# Reshaping an antibody against a Ribonuclease 3 domain

An arginine projects from a target helix to meet both chains of the starting antibody Fv. It belongs to the double-stranded RNA-binding (DRBM) domain of Caenorhabditis elegans Ribonuclease 3.

Target sequence: DAKSHLQQWCLAMRDPSSSEPDMPEYRVLGIEGPTNNRIFKIAVYYKGKRLASAAESNVHKAELRVAELALANLES

Starting design: VH: EVQLVESGAEVKKPGSSVKVSCKASGYTRTSGVIHWVRQAPGQGLEWMGGIIRLFGRTYYAQKFQGRVTITADESTSTAYMELSSLRSEDTAVYYCARDVGLFDVYEYVWGQGTTVTVSS VL: QSALTQPASVSGSLGQSVTISCTGTSSDGFSLFIDSWYQQHPGKAPNLMIYEDERASGVSNRFSGSKSGNTASLTISGLQAEDEADYYCSSNLQTLTMVFGGGTKLTVL

Computed backbone of the complex, before any changes:
Amino acid sequence: DAKSHLQQWCLAMRDPSSSEPDMPEYRVLGIEGPTNNRIFKIAVYYKGKRLASAAESNVHKAELRVAELALANLES
Amino acid sequence: EVQLVESGAEVKKPGSSVKVSCKASGYTRTSGVIHWVRQAPGQGLEWMGGIIRLFGRTYYAQKFQGRVTITADESTSTAYMELSSLRSEDTAVYYCARDVGLFDVYEYVWGQGTTVTVSS
Amino acid sequence: QSALTQPASVSGSLGQSVTISCTGTSSDGFSLFIDSWYQQHPGKAPNLMIYEDERASGVSNRFSGSKSGNTASLTISGLQAEDEADYYCSSNLQTLTMVFGGGTKLTVL
Repeated sequence: DAKSHLQQWCLAMRDPSSSEPDMPEYRVLGIEGPTNNRIFKIAVYYKGKRLASAAESNVHKAELRVAELALANLES
Repeated sequence: EVQLVESGAEVKKPGSSVKVSCKASGYTRTSGVIHWVRQAPGQGLEWMGGIIRLFGRTYYAQKFQGRVTITADESTSTAYMELSSLRSEDTAVYYCARDVGLFDVYEYVWGQGTTVTVSS
Repeated sequence: QSALTQPASVSGSLGQSVTISCTGTSSDGFSLFIDSWYQQHPGKAPNLMIYEDERASGVSNRFSGSKSGNTASLTISGLQAEDEADYYCSSNLQTLTMVFGGGTKLTVL
């Protein structure tokens, strides 16, 4: 899936001289809407820089979509 | 340098369809998200829909659901927007735009616009 | 009818500052993240000015964005004649779903 593919990209780009790989970091930027119809805005970062953001009805869906957008941005 | 080049102006009759193309010019393997936005004469911007070309994932504004189809042809680096059942109210300039935000660099490239006139 | 409300017009004098507001309403339960501003001169395609409080590449530091709650603001300082244009805010309601405000015509006096 897109999250796994993004992780593979990050691993391929890591600095071999580092003791730890840089991994994608998912962060919730905001939550809006009533309890029964919430929208979560999530961004994904690599080495502290934003690769993409997305807003979806739940966190897992938002993470998948933001990973898709990140891959699309990286592959352009 | 990437540019988006849209197909030429069209004059259409009510009830017909129009298909506008948007080709990435220059080197680009995959554009992030391609959006379609229209603007009727003297009016504001109206988002119609978009596509993530890498995955073929599309989204449409509710107003246009059922009338608009957005596609992409990876081999030609071209996105398409087709609007069916045209009415005079669909007379507008139709823009494509590429939305890429990467490494805190935000880039948005617009096509030149395609004028579609719907008249009898 | 846009879910994002902008004043139809604003004006300011050369060298002064002007602020354009954009207010979203949550109807039918969807969320409004007001996150970008576009400038459009007559006969031209729009240009991105601000994305999530950051200026787009090549945009003058005279342009700045801010937001509080469901209201976003675009501030243009040191007004110049070329700033006369239409300005649109936008929101990504959900992934790949956008909405634009109705637009604000800025007149430079």

All structures and outcomes here are computational predictions, untested by experiment. H: and L: mark the binder's heavy and light chains, and target residues have no prefix. Numbering is sequential along each chain rather than following an antibody scheme.

## 1. H:S31K

Problem: H:S31, in CDR-H1, only grazes S76. What does lysine do here?

Solution: The predicted effect is positive, and this variant becomes the parent sequence. The lysine rests against E75, where its length and positive charge probably suit the glutamate.

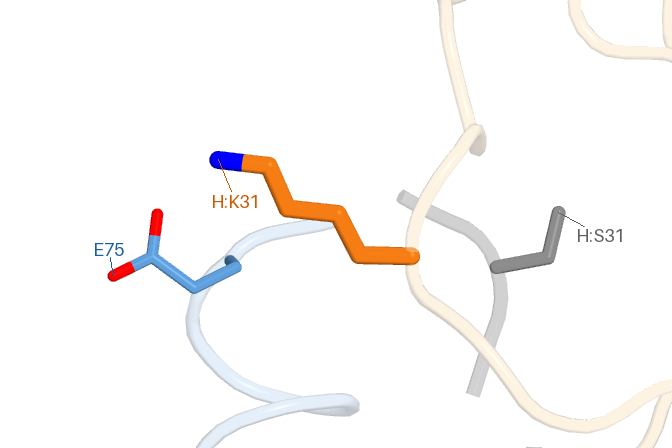
H:S31K beside E75, with the old binder laid onto the new pose, the old side chain gray, the new one orange and the target blue. Each close-up shows one of several predicted models, with close polar atoms joined by dashes; the discussion ignores those that don't recur across predictions.

## 2. L:L32R/L:F33D

Problem: In CDR-L1, L:L32 has no consistent partner, while L:F33 lies across G30, I31, E32, I39 and K41. How do arginine and aspartate compare?

Solution: They make a poorer predicted binder. The arginine finds no lasting contact, the aspartate only brushes K41, and L:E52 loses its salt bridge to R50. Removing the ring from these strands may be the main cost.

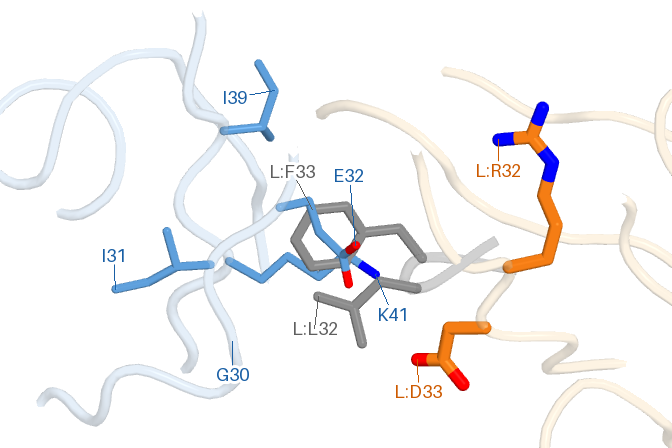
L:L32R/L:F33D with G30, I31, E32, I39 and K41.

## 3. H:K31I/L:T95I

Problem: H:K31 touches E75, while L:T95 in CDR-L3 contacts A54 and L69 and hydrogen-bonds to A55 and E56. What if both become isoleucine?

Solution: The variant scores far below the parent sequence and cannot be placed reliably. Losing polar side chains near glutamates could explain this, but neither replacement can be blamed alone.

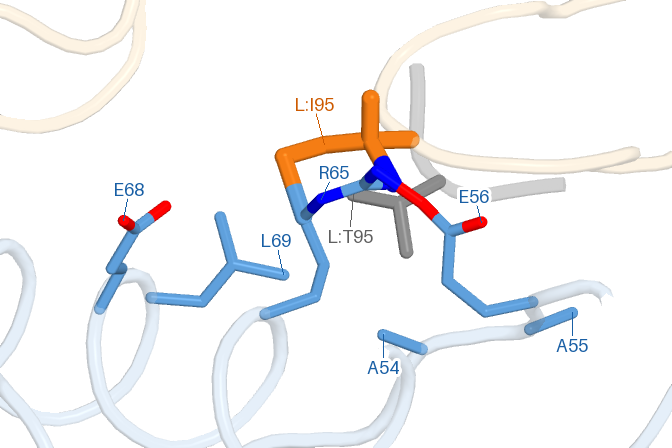
L:T95I with A54, A55, E56 and L69.

## 4. H:R29Y

Problem: H:R29 in CDR-H1 leans on the terminal S76. Does tyrosine change anything?

Solution: The prediction is essentially unchanged, so the parent sequence stays. Tyrosine holds no steady contact, and L:T95 loses a hydrogen bond to A55. New contacts from H:K31 to N73 and H:G32 to A72 may compensate.

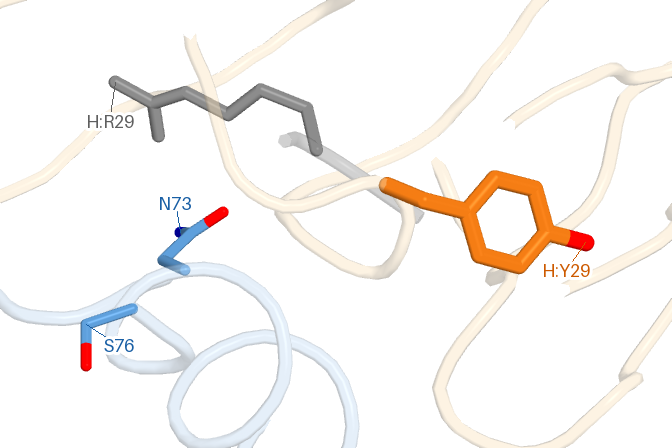
H:R29Y with N73 and S76.

## 5. H:F55K

Problem: H:F55 in CDR-H2 sits against the helix at E68. How does lysine fare?

Solution: It is expected to hurt greatly, and the binding position becomes uncertain. Although E68 offers an opposite charge, this spot seems to need a broad nonpolar face against the helix.

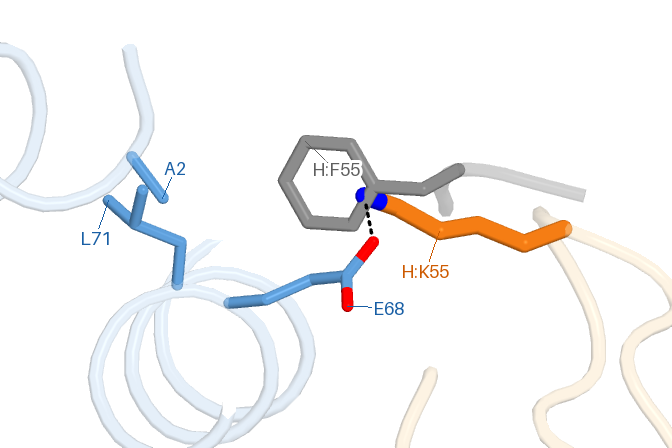
H:F55K with A2, E68 and L71.

## 6. H:R98N/L:E52W

Problem: H:R98 in CDR-H3 hydrogen-bonds to S76, and L:E52 in CDR-L2 forms salt bridges with K41 and R50. What follows from asparagine and tryptophan?

Solution: By the model, the variant is less likely to bind, and no dependable arrangement emerges. Tryptophan cannot form those salt bridges, a plausible cause, though H:R98N may contribute.

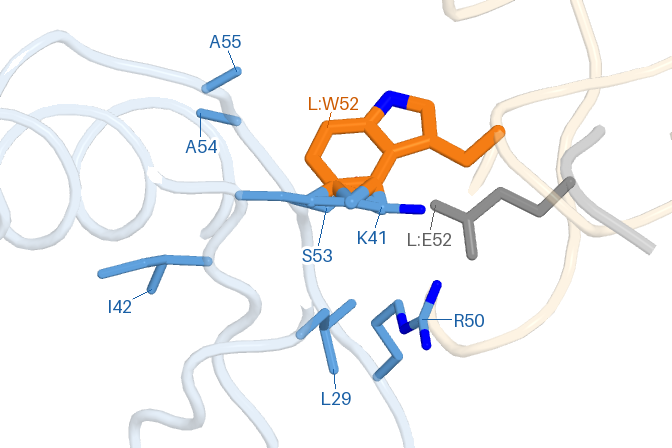
L:E52W with K41, R50 and S53.

## 7. L:D35Q/L:T95F

Problem: L:D35 in CDR-L1 skims K41, and L:T95 meets A54, A55, E56 and L69. What happens with glutamine and phenylalanine?

Solution: The predicted effect is negative. Glutamine has no stable partner, and the ring lies on E56 and R65 without threonine's hydrogen bonds. CDR-H3 also loses packing against N73 and L74, suggesting a wider disturbance.

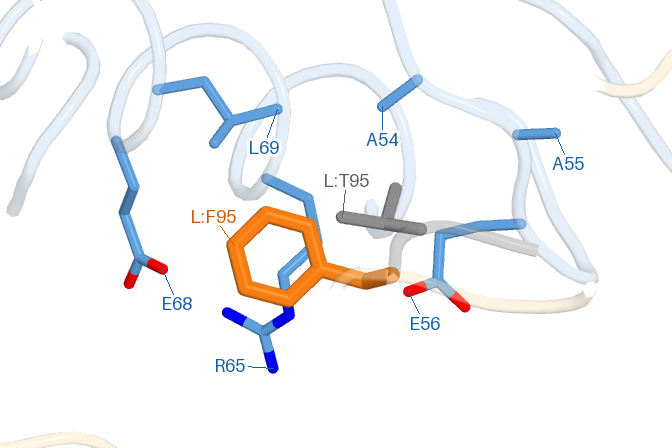
L:T95F with A55, E56, R65 and L69.

## 8. H:K31W

Problem: H:K31 rests against E75. How does tryptophan compare?

Solution: It scores below the parent sequence, with no trustworthy placement on the target. This suggests that lysine's advantage over serine comes from charge or flexible reach rather than size alone.

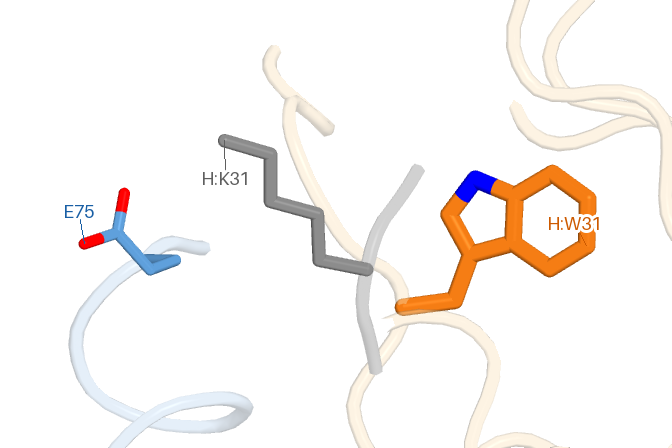
H:K31W beside E75, with the variant laid onto the earlier design's pose.

## 9. H:G101N/H:F103W

Problem: In CDR-H3, the H:G101 backbone hydrogen-bonds to N73. H:F103 contacts K49, L51 and L74 and pairs its backbone with that of R50. What do asparagine and tryptophan bring?

Solution: The variant scores about level and is not kept. Those backbone bonds persist, and tryptophan also reaches W9 and Y46. L:D35 gains a salt bridge to K41, while L:T95 loses a hydrogen bond to A55. Extra aromatic surface apparently adds little.

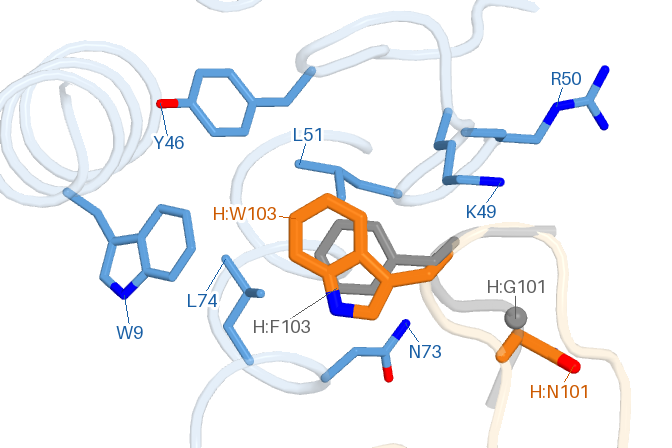
H:G101N/H:F103W with W9, Y46, K49, R50, L51, N73 and L74.

## 10. H:R57Y/H:Y59K

Problem: In CDR-H2, H:R57 forms a salt bridge with E68 but lies against the similarly charged R65. H:Y59 grazes E56 and R65. What if they become tyrosine and lysine?

Solution: The pair is expected to hurt. Tyrosine still touches R65, while lysine makes no lasting contact. Losing the E68 bridge probably outweighs any relief from repulsion.

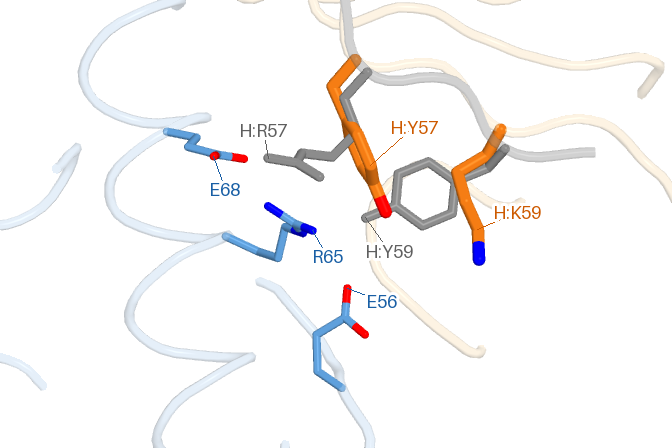
H:R57Y/H:Y59K with E56, R65 and E68.

## 11. H:L54Y/H:D104E

Problem: H:L54 in CDR-H2 covers L71, A72 and E75, and H:D104 in CDR-H3 touches K49. How do the larger tyrosine and glutamate fare?

Solution: The variant is a poorer predicted binder. Tyrosine keeps leucine's partners, and glutamate adds packing and hydrogen bonds with R50. Contacts with L51, G30 and A55 are lost elsewhere, but this exchange does not clearly explain the result.

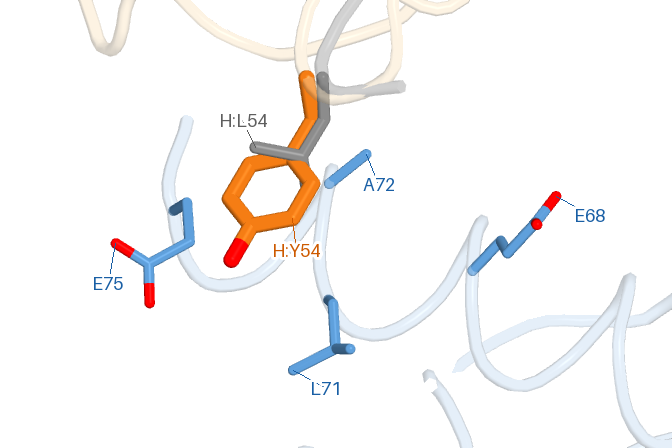
H:L54Y with L71, A72 and E75.

## 12. L:T95E

Problem: L:T95 sits against A54 and L69 and hydrogen-bonds to A55 and E56. What does glutamate do?

Solution: By the model, this variant is more likely to bind, and it becomes the parent sequence. Glutamate makes a backbone hydrogen bond to E56 and salt bridges with K61 and R65, which likely outweigh repulsion from E56. L:D35 also pairs with K41, L:E52 bonds to S53, and L:L96 meets R65.

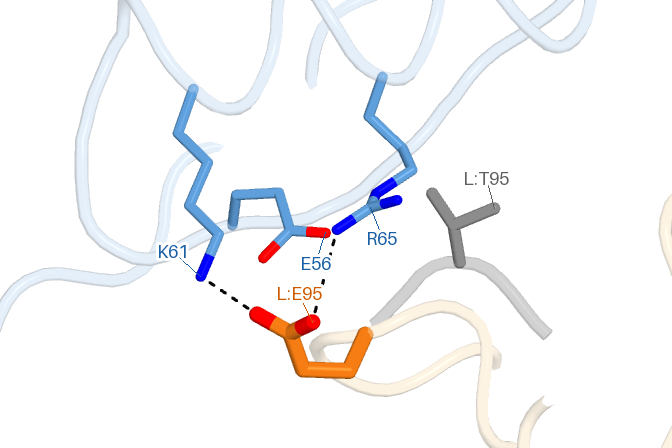
L:T95E with E56, K61 and R65, the old binder laid onto the new pose.

## 13. H:G101L/L:I34D

Problem: H:G101 bonds to N73 through its backbone, and L:I34 in CDR-L1 has no regular partner. What comes of leucine and aspartate?

Solution: Together they are expected to help, and both enter the parent sequence. Leucine keeps the N73 bond and reaches R50. Aspartate forms a salt bridge with K41 and a hydrogen bond with S53. Either the added packing or the polar pairing could be responsible.

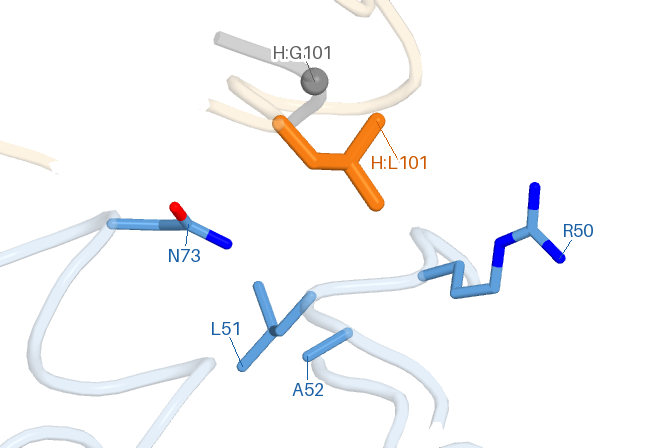
H:G101L with R50, L51, A52 and N73.

## 14. L:F33G

Problem: L:F33 now rests on I39 and A55. What happens when glycine takes its place?

Solution: The variant scores below the parent sequence. Glycine makes only a glancing contact with K41. As with the earlier aspartate, lost nonpolar packing is the likely cost, and glycine may also loosen the loop.

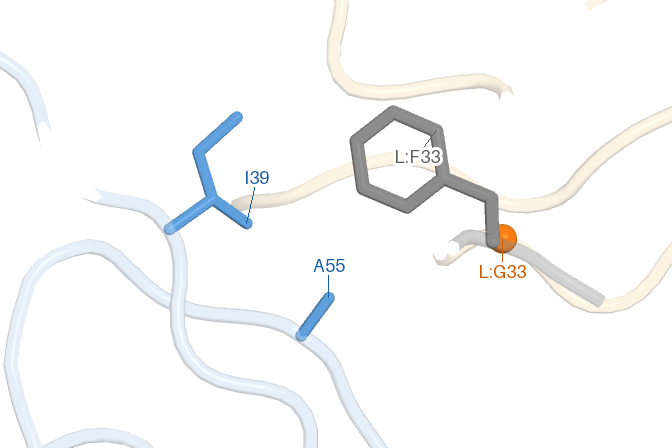
L:F33G with I39 and A55.

## 15. L:D28W/L:G29Q

Problem: L:D28 and L:G29 in CDR-L1 each brush I39. How do tryptophan and glutamine compare?

Solution: Their predicted effect is negative. Glutamine reaches E32, but tryptophan finds no steady partner. L:F33 leaves I39 and L:K67 approaches the similarly charged K41, both plausible costs.

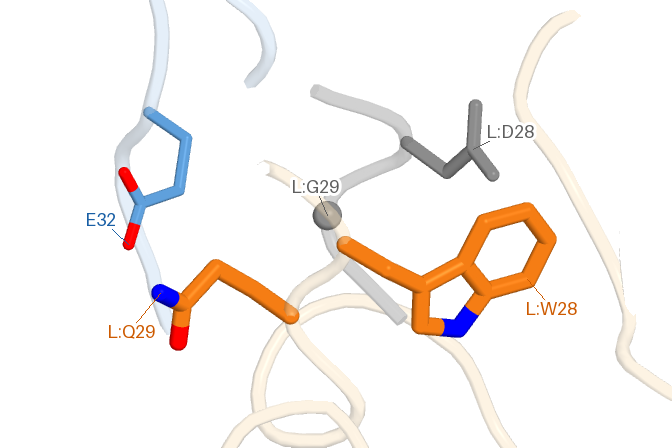
L:D28W/L:G29Q with E32, the old binder laid onto the new pose.

## 16. H:T28S/H:F103Q

Problem: H:T28 in CDR-H1 has no consistent contact, while H:F103 lies against K49, L51 and L74. What do serine and glutamine change?

Solution: The variant is a better predicted binder, and both replacements are kept. Serine remains unengaged. Glutamine lies along K49 and R50, restores the backbone pairing with R50 seen in earlier designs, and adds a hydrogen bond to that backbone. This polar fit probably helps, though neither replacement is tested alone.

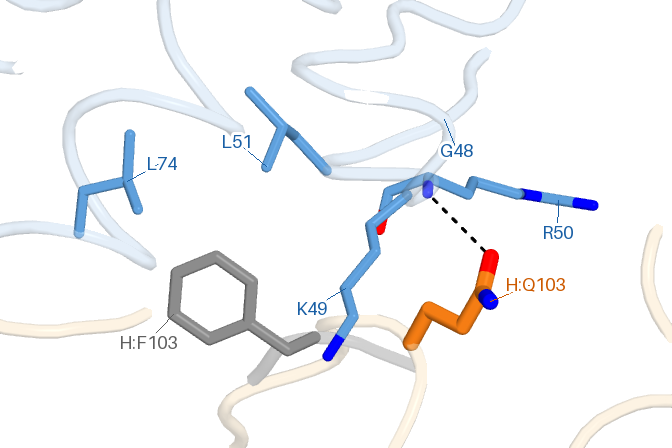
H:F103Q with K49, R50, L51 and L74.

## What this target wants

The last variant is the best overall and a far better predicted binder than the start. It carries H:T28S/H:S31K/H:G101L/H:F103Q/L:I34D/L:T95E.

Final design: VH: EVQLVESGAEVKKPGSSVKVSCKASGYSRTKGVIHWVRQAPGQGLEWMGGIIRLFGRTYYAQKFQGRVTITADESTSTAYMELSSLRSEDTAVYYCARDVLLQDVYEYVWGQGTTVTVSS VL: QSALTQPASVSGSLGQSVTISCTGTSSDGFSLFDDSWYQQHPGKAPNLMIYEDERASGVSNRFSGSKSGNTASLTISGLQAEDEADYYCSSNLQELTMVFGGGTKLTVL

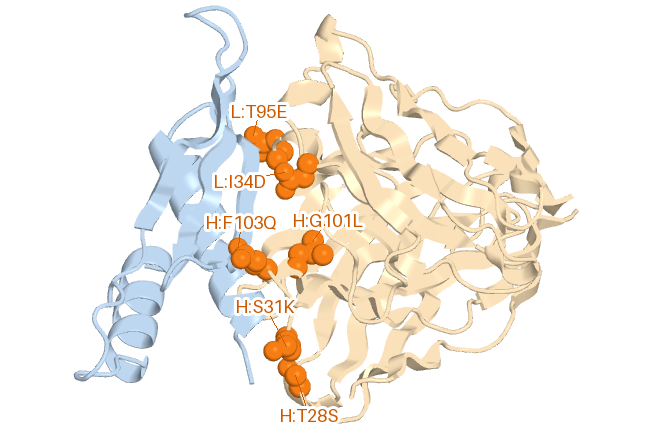
The whole final complex, with the target pale blue, the binder pale orange and side chains that differ from the start as orange spheres.

The predictions favor acidic side chains facing the target's basic residues: L:D34 and L:E52 at K41, L:E95 at K61, and H:D104 at K49. Conversely, they favor the long basic side chains of H:K31 beside E75 and H:R57 beside E68. In CDR-H3, they favor backbone hydrogen bonds from H:L101 to N73 and from H:Q103 to R50, where an aromatic ring appears unnecessary.

They also favor keeping phenylalanine at H:F55, against the helix, and at L:F33, over I39 and A55. Single replacements support these rings, H:K31 and L:E95, while the other preferences rest on paired changes.

The predictions argue against trading those rings for charged residues, reducing L:F33 to glycine, or putting hydrophobic side chains in place of H:K31, L:E52 or L:E95.